Mutations in a minibinder against ribosome-binding factor A

The target is ribosome-binding factor A from a Chloroflexota bacterium.

Target sequence: MARAFGNRSPNTIKRMGSHRVERVAAQLREEISQIIIRDLKDPRIGMATISEVKLSPDLRNATVKVSVVGEDDARQAAIDGLDHAKGFIRRELGLRLSNLRFAPDLHFQLDEGVAYSVRVSQLLREVQEGEPNAGG

Starting binder sequence: HGDDAAAERRLDRLVDRIVAKVFREAGEDYSEVADPFREARRRARRYVPVMLPDMSEEEKIDLVLEFLLMWADNYIDQIRRQQ

This is the structural model for those sequences.
Amino acid sequence: MARAFGNRSPNTIKRMGSHRVERVAAQLREEISQIIIRDLKDPRIGMATISEVKLSPDLRNATVKVSVVGEDDARQAAIDGLDHAKGFIRRELGLRLSNLRFAPDLHFQLDEGVAYSVRVSQLLREVQEGEPNAGG
Amino acid sequence: HGDDAAAERRLDRLVDRIVAKVFREAGEDYSEVADPFREARRRARRYVPVMLPDMSEEEKIDLVLEFLLMWADNYIDQIRRQQ
């Protein structure tokens, strides 16, 4: 059973570190999403949502993917607004995530959007026509 | 005046039903997300007229729904990745 002391390989340590990075990235995504919705007043950001956060292994840099409804000018304006607010966002993250020594540097990038216009039309028809789920 | 207010309330209920349906079909507890959804809806309704003042009312409603569906998809994805 050489087995009780088993090979604690470097791969095991790397996997544990990756799990922590993913957990912190998920926390960042949740908190940044709340800050954008609740605390930022810039109208350019009002049509933006967070689709993904990727965090560097040292927890110092976060790439934040941003989905924005609208044309290219509105999409770029949202990124400009988030860049303007990044100091405020980092400060709020530090207050909310006391388990981090410091908030990561934030890098906002546009996410390629999926067209929702067809889905909107479809859902409007389904709800307005009434699903005959009512037993009556 | 009163006609517009009644129409707006009906539209709000329609938007709410659509988003609630999306969450239920994803198997998520809508009660846990009602506050974030209300905030997202309030922002879209506040800012669409400011950013795009030349749109018809029907176009504004469609844009608000596009945003809220995009928001809901991202929020549901967020919840699922946390599991």

All structures and binding effects described here are inferred by computation, and none has been observed in an experiment.

1. The starting design is the first reference. M51N replaces a methionine in the binder's second helix that rests against target Pro43. Predicted binding is essentially unchanged. Asn51 only grazes the proline, while elsewhere binder Arg17 gains a salt bridge to target Glu131 and binder Tyr47 loses its hydrogen bond to the backbone of target Lys41. The methionine contact appears dispensable, but with no clear gain the reference stays.

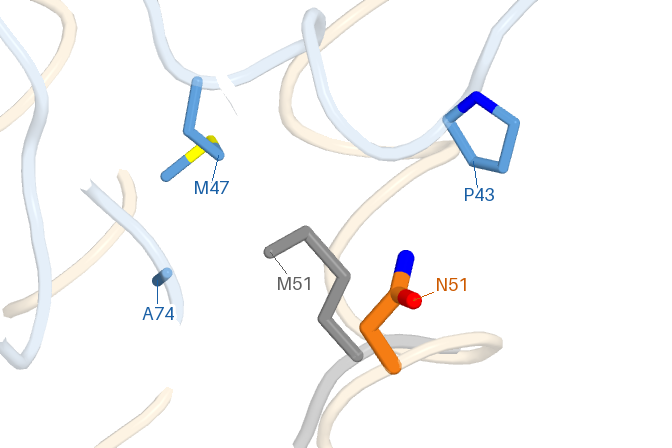
M51N near target Pro43, Met47 and Ala74, with the old side chain in gray, the new one in orange and target residues in blue. Throughout, dashed lines are the polar contacts of just the one model drawn; a bond that most other predictions lack is treated as absent in the text.

2. L63D and Q78K both fall in the binder's third helix. Leu63 lies against target Met47 and Val69, and Gln78 touches target Arg29 and Glu30 while hydrogen bonding to Ser33. The pair is predicted to weaken binding severely, and no reliable complex emerges. An aspartate may be unwelcome beside hydrophobic side chains, or a lysine beside target Arg29, but this design cannot separate the two.

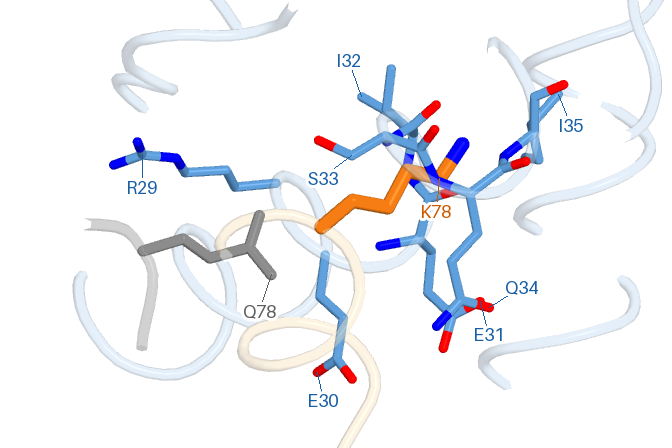
Q78K, overlaid on the earlier design's pose, near target Arg29, Glu30 and Ser33.

3. L69A and M70I alter neighbors in the middle of the third helix. Leu69 contacts target Tyr116, Arg119, Val120 and Leu123, and Met70 reaches target Thr49, Ser67, Val68, Val69 and Tyr116. This design is predicted to bind more weakly. Ala69 touches only target Leu124, and Ile70 only Tyr116 and Val120, leaving the target's strands behind. Both side chains are shorter than those they replace, so lost packing is a likely cause.

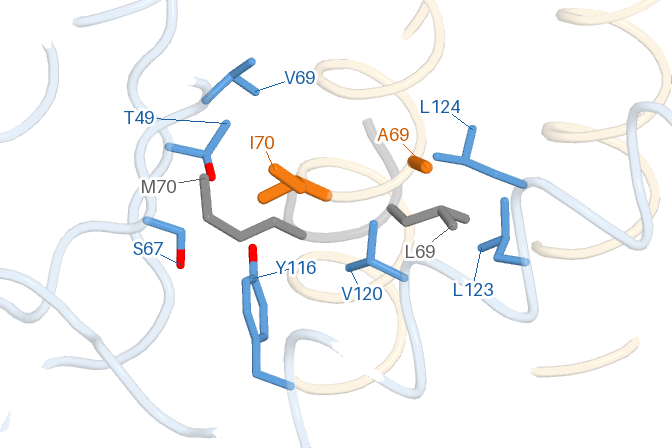
L69A and M70I among target Thr49, Ser67, Val69, Tyr116, Val120, Leu123 and Leu124.

4. R43Q is combined with M70F. Binder Arg43 lies against target Ile37 and Gly46 and hydrogen bonds to the backbone of Ile37 and Leu40, while binder Met70 bridges the target's strands and Tyr116. Much weaker binding is predicted, with no trustworthy placement of the binder. Glutamine lacks the reach and charge with which arginine engages backbone carbonyls, and a rigid phenyl ring may not fit where methionine does. Either could be responsible.

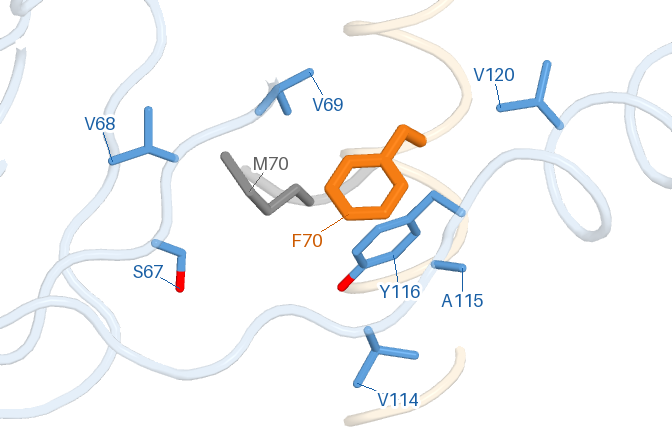
M70F, superimposed on the earlier design's pose, near target Ser67, Val68, Val69 and Tyr116.

5. M51E and M70P replace the binder methionines that touch target Pro43 and the surface around target Val69 and Tyr116, respectively. The mutations are predicted to weaken binding drastically, and the bound arrangement becomes uncertain. Proline is the stronger suspect, since it cannot donate a backbone hydrogen bond and tends to break a helix. Position 51 has already accepted a polar residue, although a charge there may be another matter.

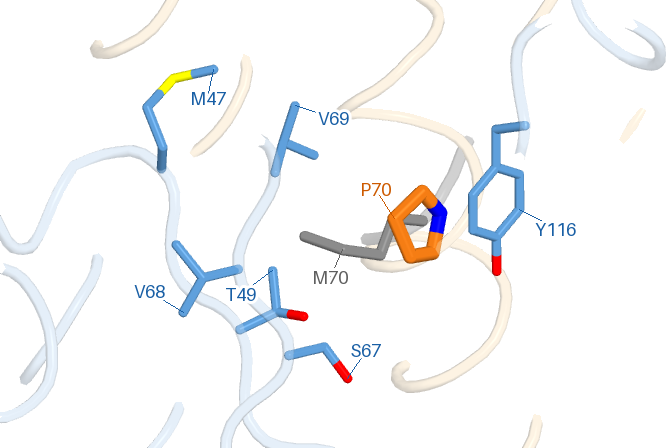
M70P, laid over the earlier design's pose, near target Thr49, Ser67, Val68, Val69 and Tyr116.

6. D77W changes the binder aspartate that forms a salt bridge with target Arg29. On its own, this mutation is predicted to weaken binding sharply, leaving no dependable model of the complex. Tryptophan removes the complementary charge and brings a large ring into a polar site, and both effects probably count against it.

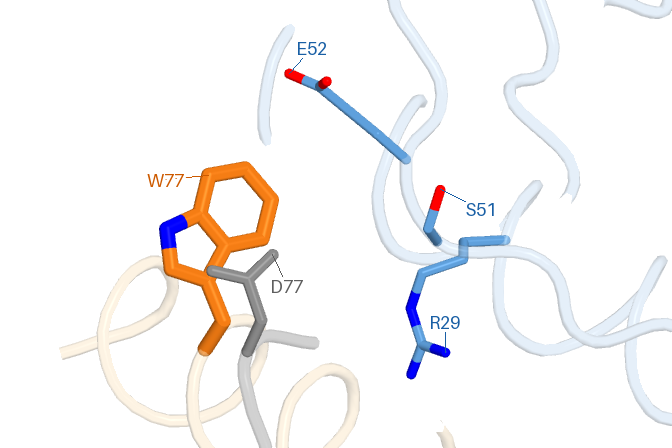
D77W beside target Arg29, Ser51 and Glu52.

7. F67L comes with R81L. Binder Phe67 covers target Met47, Ala48, Thr49 and Val69, and binder Arg81 sits close to the like charge of target Arg29. The design is predicted to bind far more weakly and has no well-defined binding mode. Leucine at 81 should remove a repulsion, so I suspect the loss of the broad aromatic face at 67, though neither mutation is tested alone.

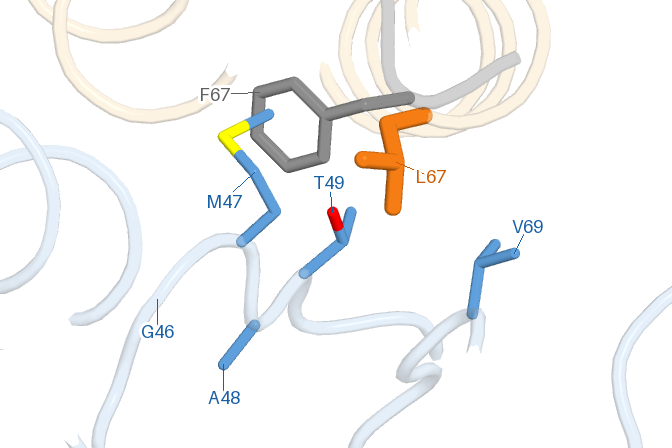
F67L against target Gly46, Met47, Ala48, Thr49 and Val69.

8. E39A and D62E change two acidic binder residues. Glu39 lies against target Ile37 and Arg38, and Asp62 just brushes target Val120 and Leu124. Together they are predicted to strengthen binding. Ala39 still touches target Arg38, which now forms a salt bridge with binder Asp35, and Glu62 remains as peripheral as the aspartate. Alanine may leave room for that ion pair and also favors a helix, but several contacts to target Thr49 disappear, so the explanation is incomplete. Both mutations carry forward in the new reference.

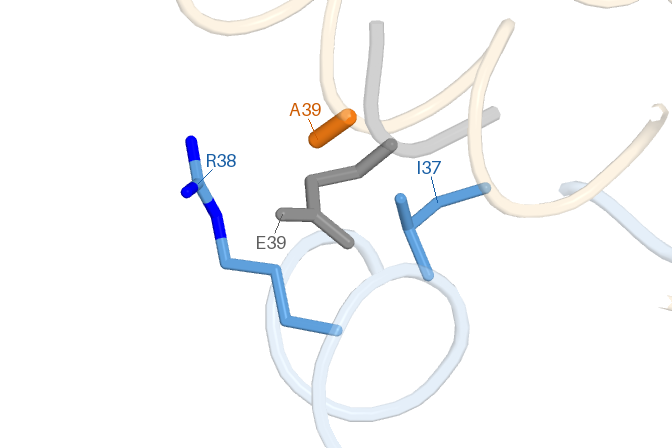
E39A next to target Ile37 and Arg38.

9. Y75R replaces a third-helix tyrosine that has no persistent contact with the target. The prediction is for much weaker binding. Arg75 does form a salt bridge with target Glu30, but binder Gln82 loses its hydrogen bond to that glutamate and binder Asn74 loses contact with target Ile50, while the Thr49 contacts return. These exchanges hardly account for so large an effect. The tyrosine may instead support the binder's own fold.

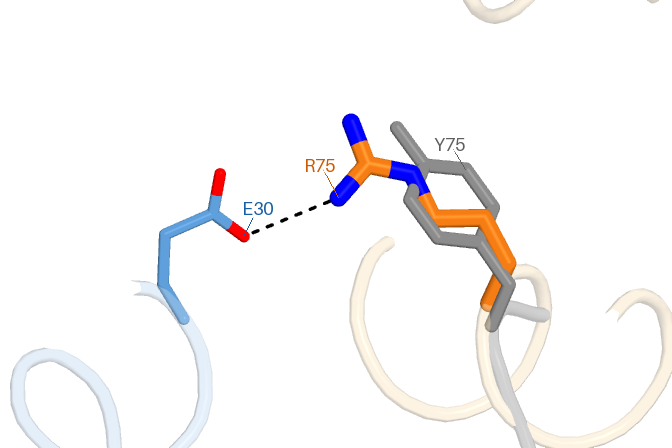
Y75R with target Glu30.

10. A40W and E66W put tryptophans where binder Ala40 skims target Ile37 and binder Glu66 contacts target Val69 and Tyr116. This combination is predicted to weaken binding greatly, and no credible docked structure results. One or both rings probably demand more room than there is between the two proteins.

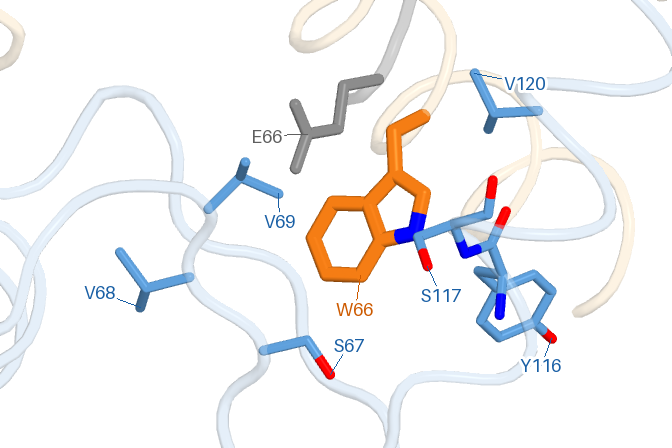
E66W near target Val69, Tyr116, Ser117 and Val120.

11. A39I is paired with M70L. In the reference, binder Ala39 touches target Arg38, and binder Met70 contacts target Thr49, Ser67, Val68, Val69 and Tyr116. The design is predicted to bind much more weakly. Ile39 adds contact with target Ile37, but Leu70 no longer reaches Val68 or Val69, and binder Arg43 loses a hydrogen bond to the backbone of target Gly46. Branched leucine seems an imperfect substitute for the longer methionine, and bulk at 39 may add to the cost.

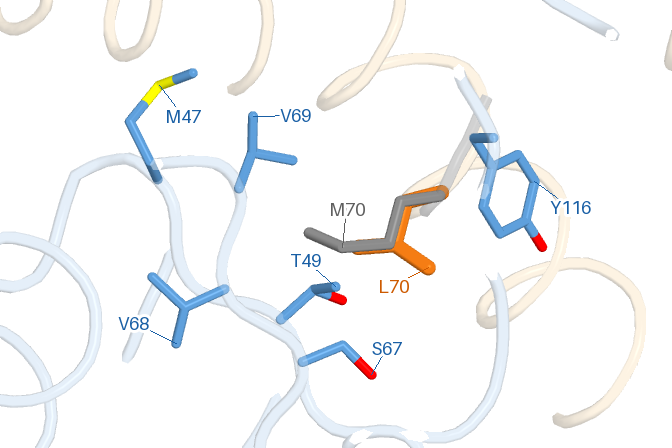
M70L among target Thr49, Ser67, Val68, Val69 and Tyr116.

12. M70L now accompanies Q78M, changing the binder methionine that spans the target's strands and Tyr116 and the glutamine that lies against target Arg29 and Glu30. Weaker binding is predicted, by a smaller margin than in design 11. Leu70 again misses target Val68 and Val69, whereas Met78 keeps both of the glutamine's neighbors. That points toward position 70, although a nonpolar side chain between charged residues could also contribute.

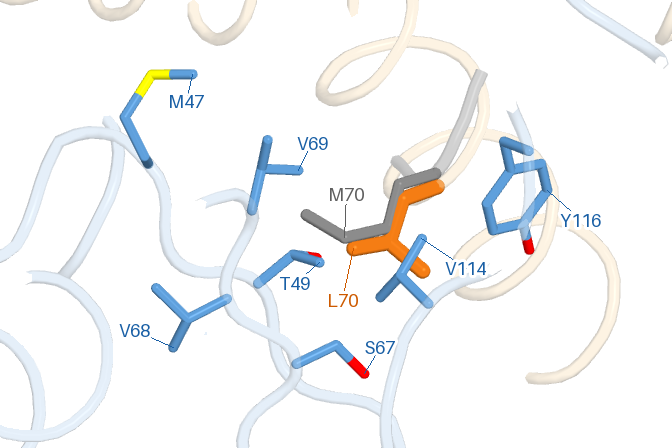
M70L near target Met47, Thr49, Ser67, Val68, Val69 and Tyr116.

13. L63R puts a charge in place of the binder leucine that contacts target Met47 and Val69. The mutation is predicted to leave binding about the same. Arg63 makes only glancing contact with those residues, so the leucine's packing seems to matter little. This shifts suspicion in design 2 toward Q78K, though a short, acidic aspartate need not behave like arginine. The reference is retained.

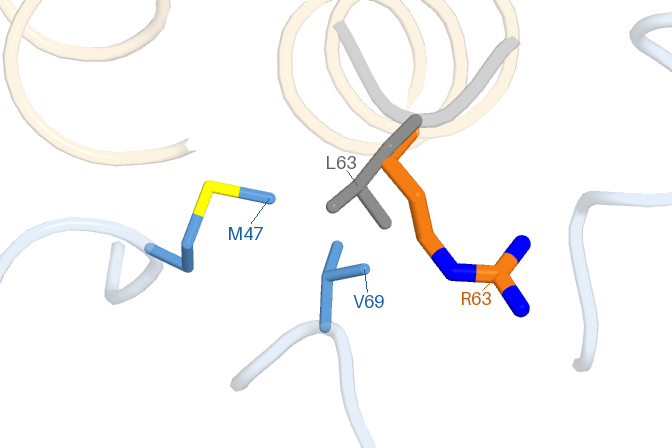
L63R beside target Met47 and Val69.

14. A39E restores the original glutamate where binder Ala39 touches target Arg38, and M70L again replaces the methionine against target Val68, Val69 and their neighbors. A large loss of binding is predicted. Glu39 makes little contact with the target, the salt bridge from binder Asp35 to target Arg38 disappears, and Leu70 falls short of both valines. Of the M70L designs, the two that also enlarge residue 39 fare worst, which suggests that alanine is useful there.

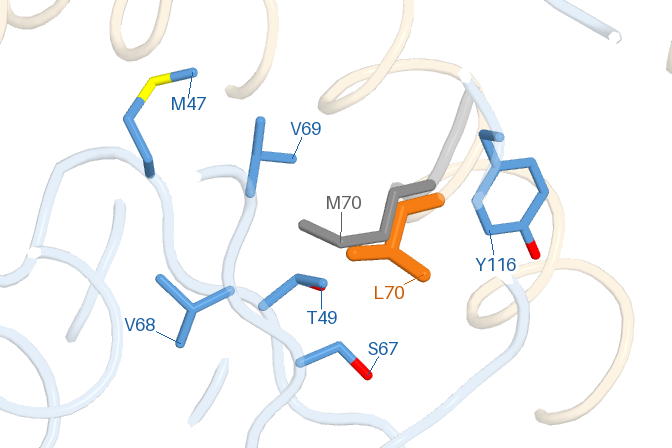
M70L with target Thr49, Ser67, Val68, Val69 and Tyr116 around it.

15. R81Q changes the binder arginine whose positive charge sits near target Arg29. This design is predicted to bind more tightly. Gln81 hydrogen bonds to that arginine, and contacts return between binder Ile18 and target Leu124 and between binder Phe67 and target Thr49. The likely reason is that a repulsion has become a favorable polar interaction. R81Q joins E39A and D62E in the reference.

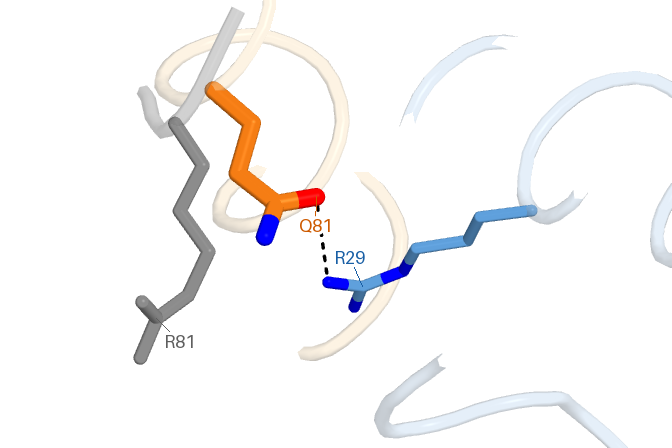
R81Q next to target Arg29.

16. D77E and Q78R lengthen two adjacent binder side chains. Asp77 forms a salt bridge with target Arg29, and Gln78 touches target Arg29 and Glu30 and hydrogen bonds to Ser33. The pair is predicted to weaken binding substantially. Glu77 keeps the salt bridge and Arg78 makes another with target Glu30, but the hydrogen bond to Ser33 is lost, as is that from binder Asn74 to target Ser67. Longer side chains may disturb this network, and Arg78 puts positive charge back beside target Arg29.

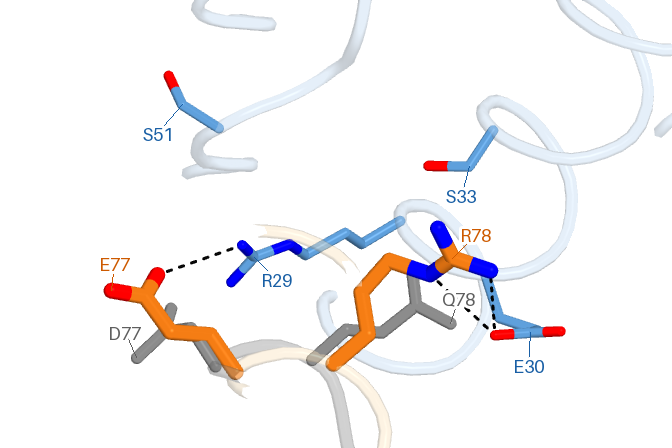
D77E and Q78R among target Arg29, Glu30, Ser33 and Ser51.

17. E66Q is combined with Y75R. Binder Glu66 touches target Val69 in the reference, and binder Tyr75 has no steady partner on the target. The design is predicted to bind far more weakly. Gln66 adds contacts with target Tyr116, Ser117 and Val120, while Arg75 finds no lasting partner. In the binder's first helix, Ile18 loses target Leu124 and Val127, and Lys21 loses its salt bridge to target Glu126. Y75R alone carries a similar predicted penalty in design 9, so it probably explains this one.

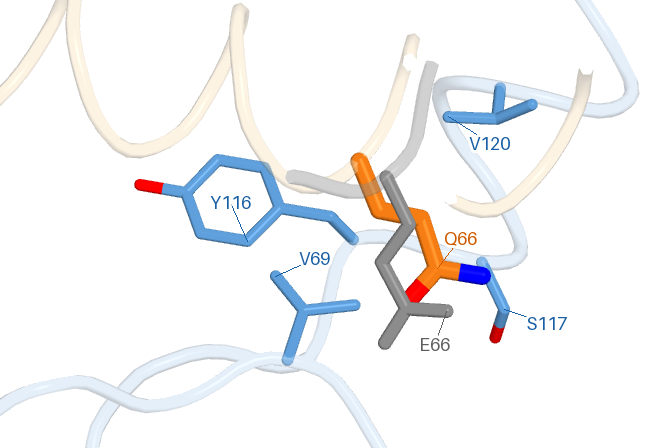
E66Q near target Val69, Tyr116, Ser117 and Val120.

18. L69A is paired with Q82L. Binder Leu69 lies against target Tyr116, Arg119, Val120 and Leu123, and binder Gln82 hydrogen bonds to target Glu30. These mutations are predicted to weaken binding. Ala69 only brushes target Val120 and Leu123, and Leu82 trades the hydrogen bond for packing against target Ala26, Gln27 and Glu30. The result resembles design 3 and is consistent with a need for bulk at 69, though the lost hydrogen bond may share the blame.

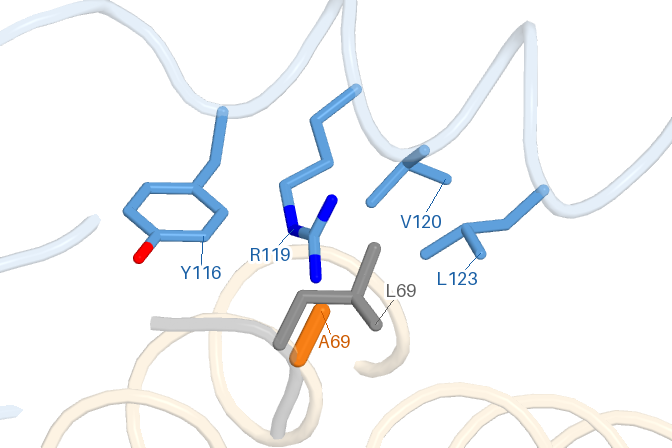
L69A facing target Tyr116, Arg119, Val120 and Leu123.

Design 15 is the best overall. It carries E39A, D62E and R81Q, has a confidently modelled interface, and is predicted to bind much more tightly than the starting design.

Final binder sequence: HGDDAAAERRLDRLVDRIVAKVFREAGEDYSEVADPFRAARRRARRYVPVMLPDMSEEEKIELVLEFLLMWADNYIDQIRQQQ

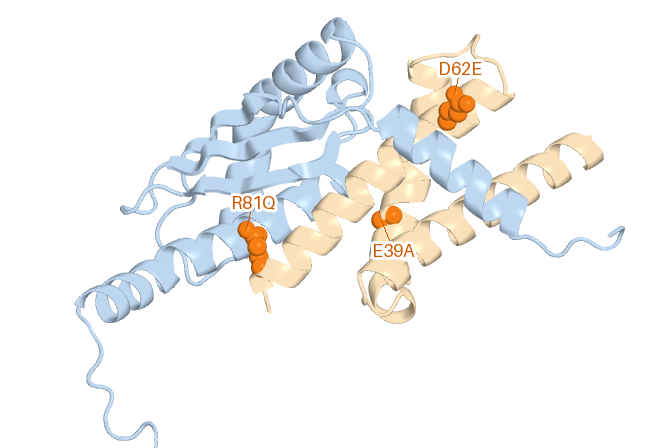
The final complex, with the target in pale blue, the binder in pale orange and the side chains that differ from the start as orange spheres.

The predictions favor a binder whose third helix presents a closely fitted hydrophobic face: aromatic Phe67 over target Met47 and Val69, Leu69 against the target helix from Tyr116 to Leu123, and long, unbranched Met70 between that helix and the strands. Every design that changes one of these three is predicted to bind more weakly, although each also carries another mutation. Binder Leu14, Ile18 and Leu65 extend this face toward target Leu124, and binder Asp73 pairs with target Tyr116 and Arg119, but these positions are untested.

Around target Arg29, the predictions favor acidic or neutral polar partners: Asp77 for the salt bridge, with Asn74, Gln78, Gln81 and Gln82 supplying hydrogen bonds there and nearby. On the binder's second helix, they favor a small residue at 39, with Asp35 meeting target Arg38, and keeping Arg43 against the target backbone. Binder positions 51 and 63 each tolerate at least one polar replacement.

The changes to avoid, on this computed evidence, are positive charge beside target Arg29, tryptophan at 77 or at 40 and 66 together, and proline in the main contact helix. Binder Tyr75 is also best kept despite its lack of steady target contact, since arginine there is disfavored even when it makes a new salt bridge.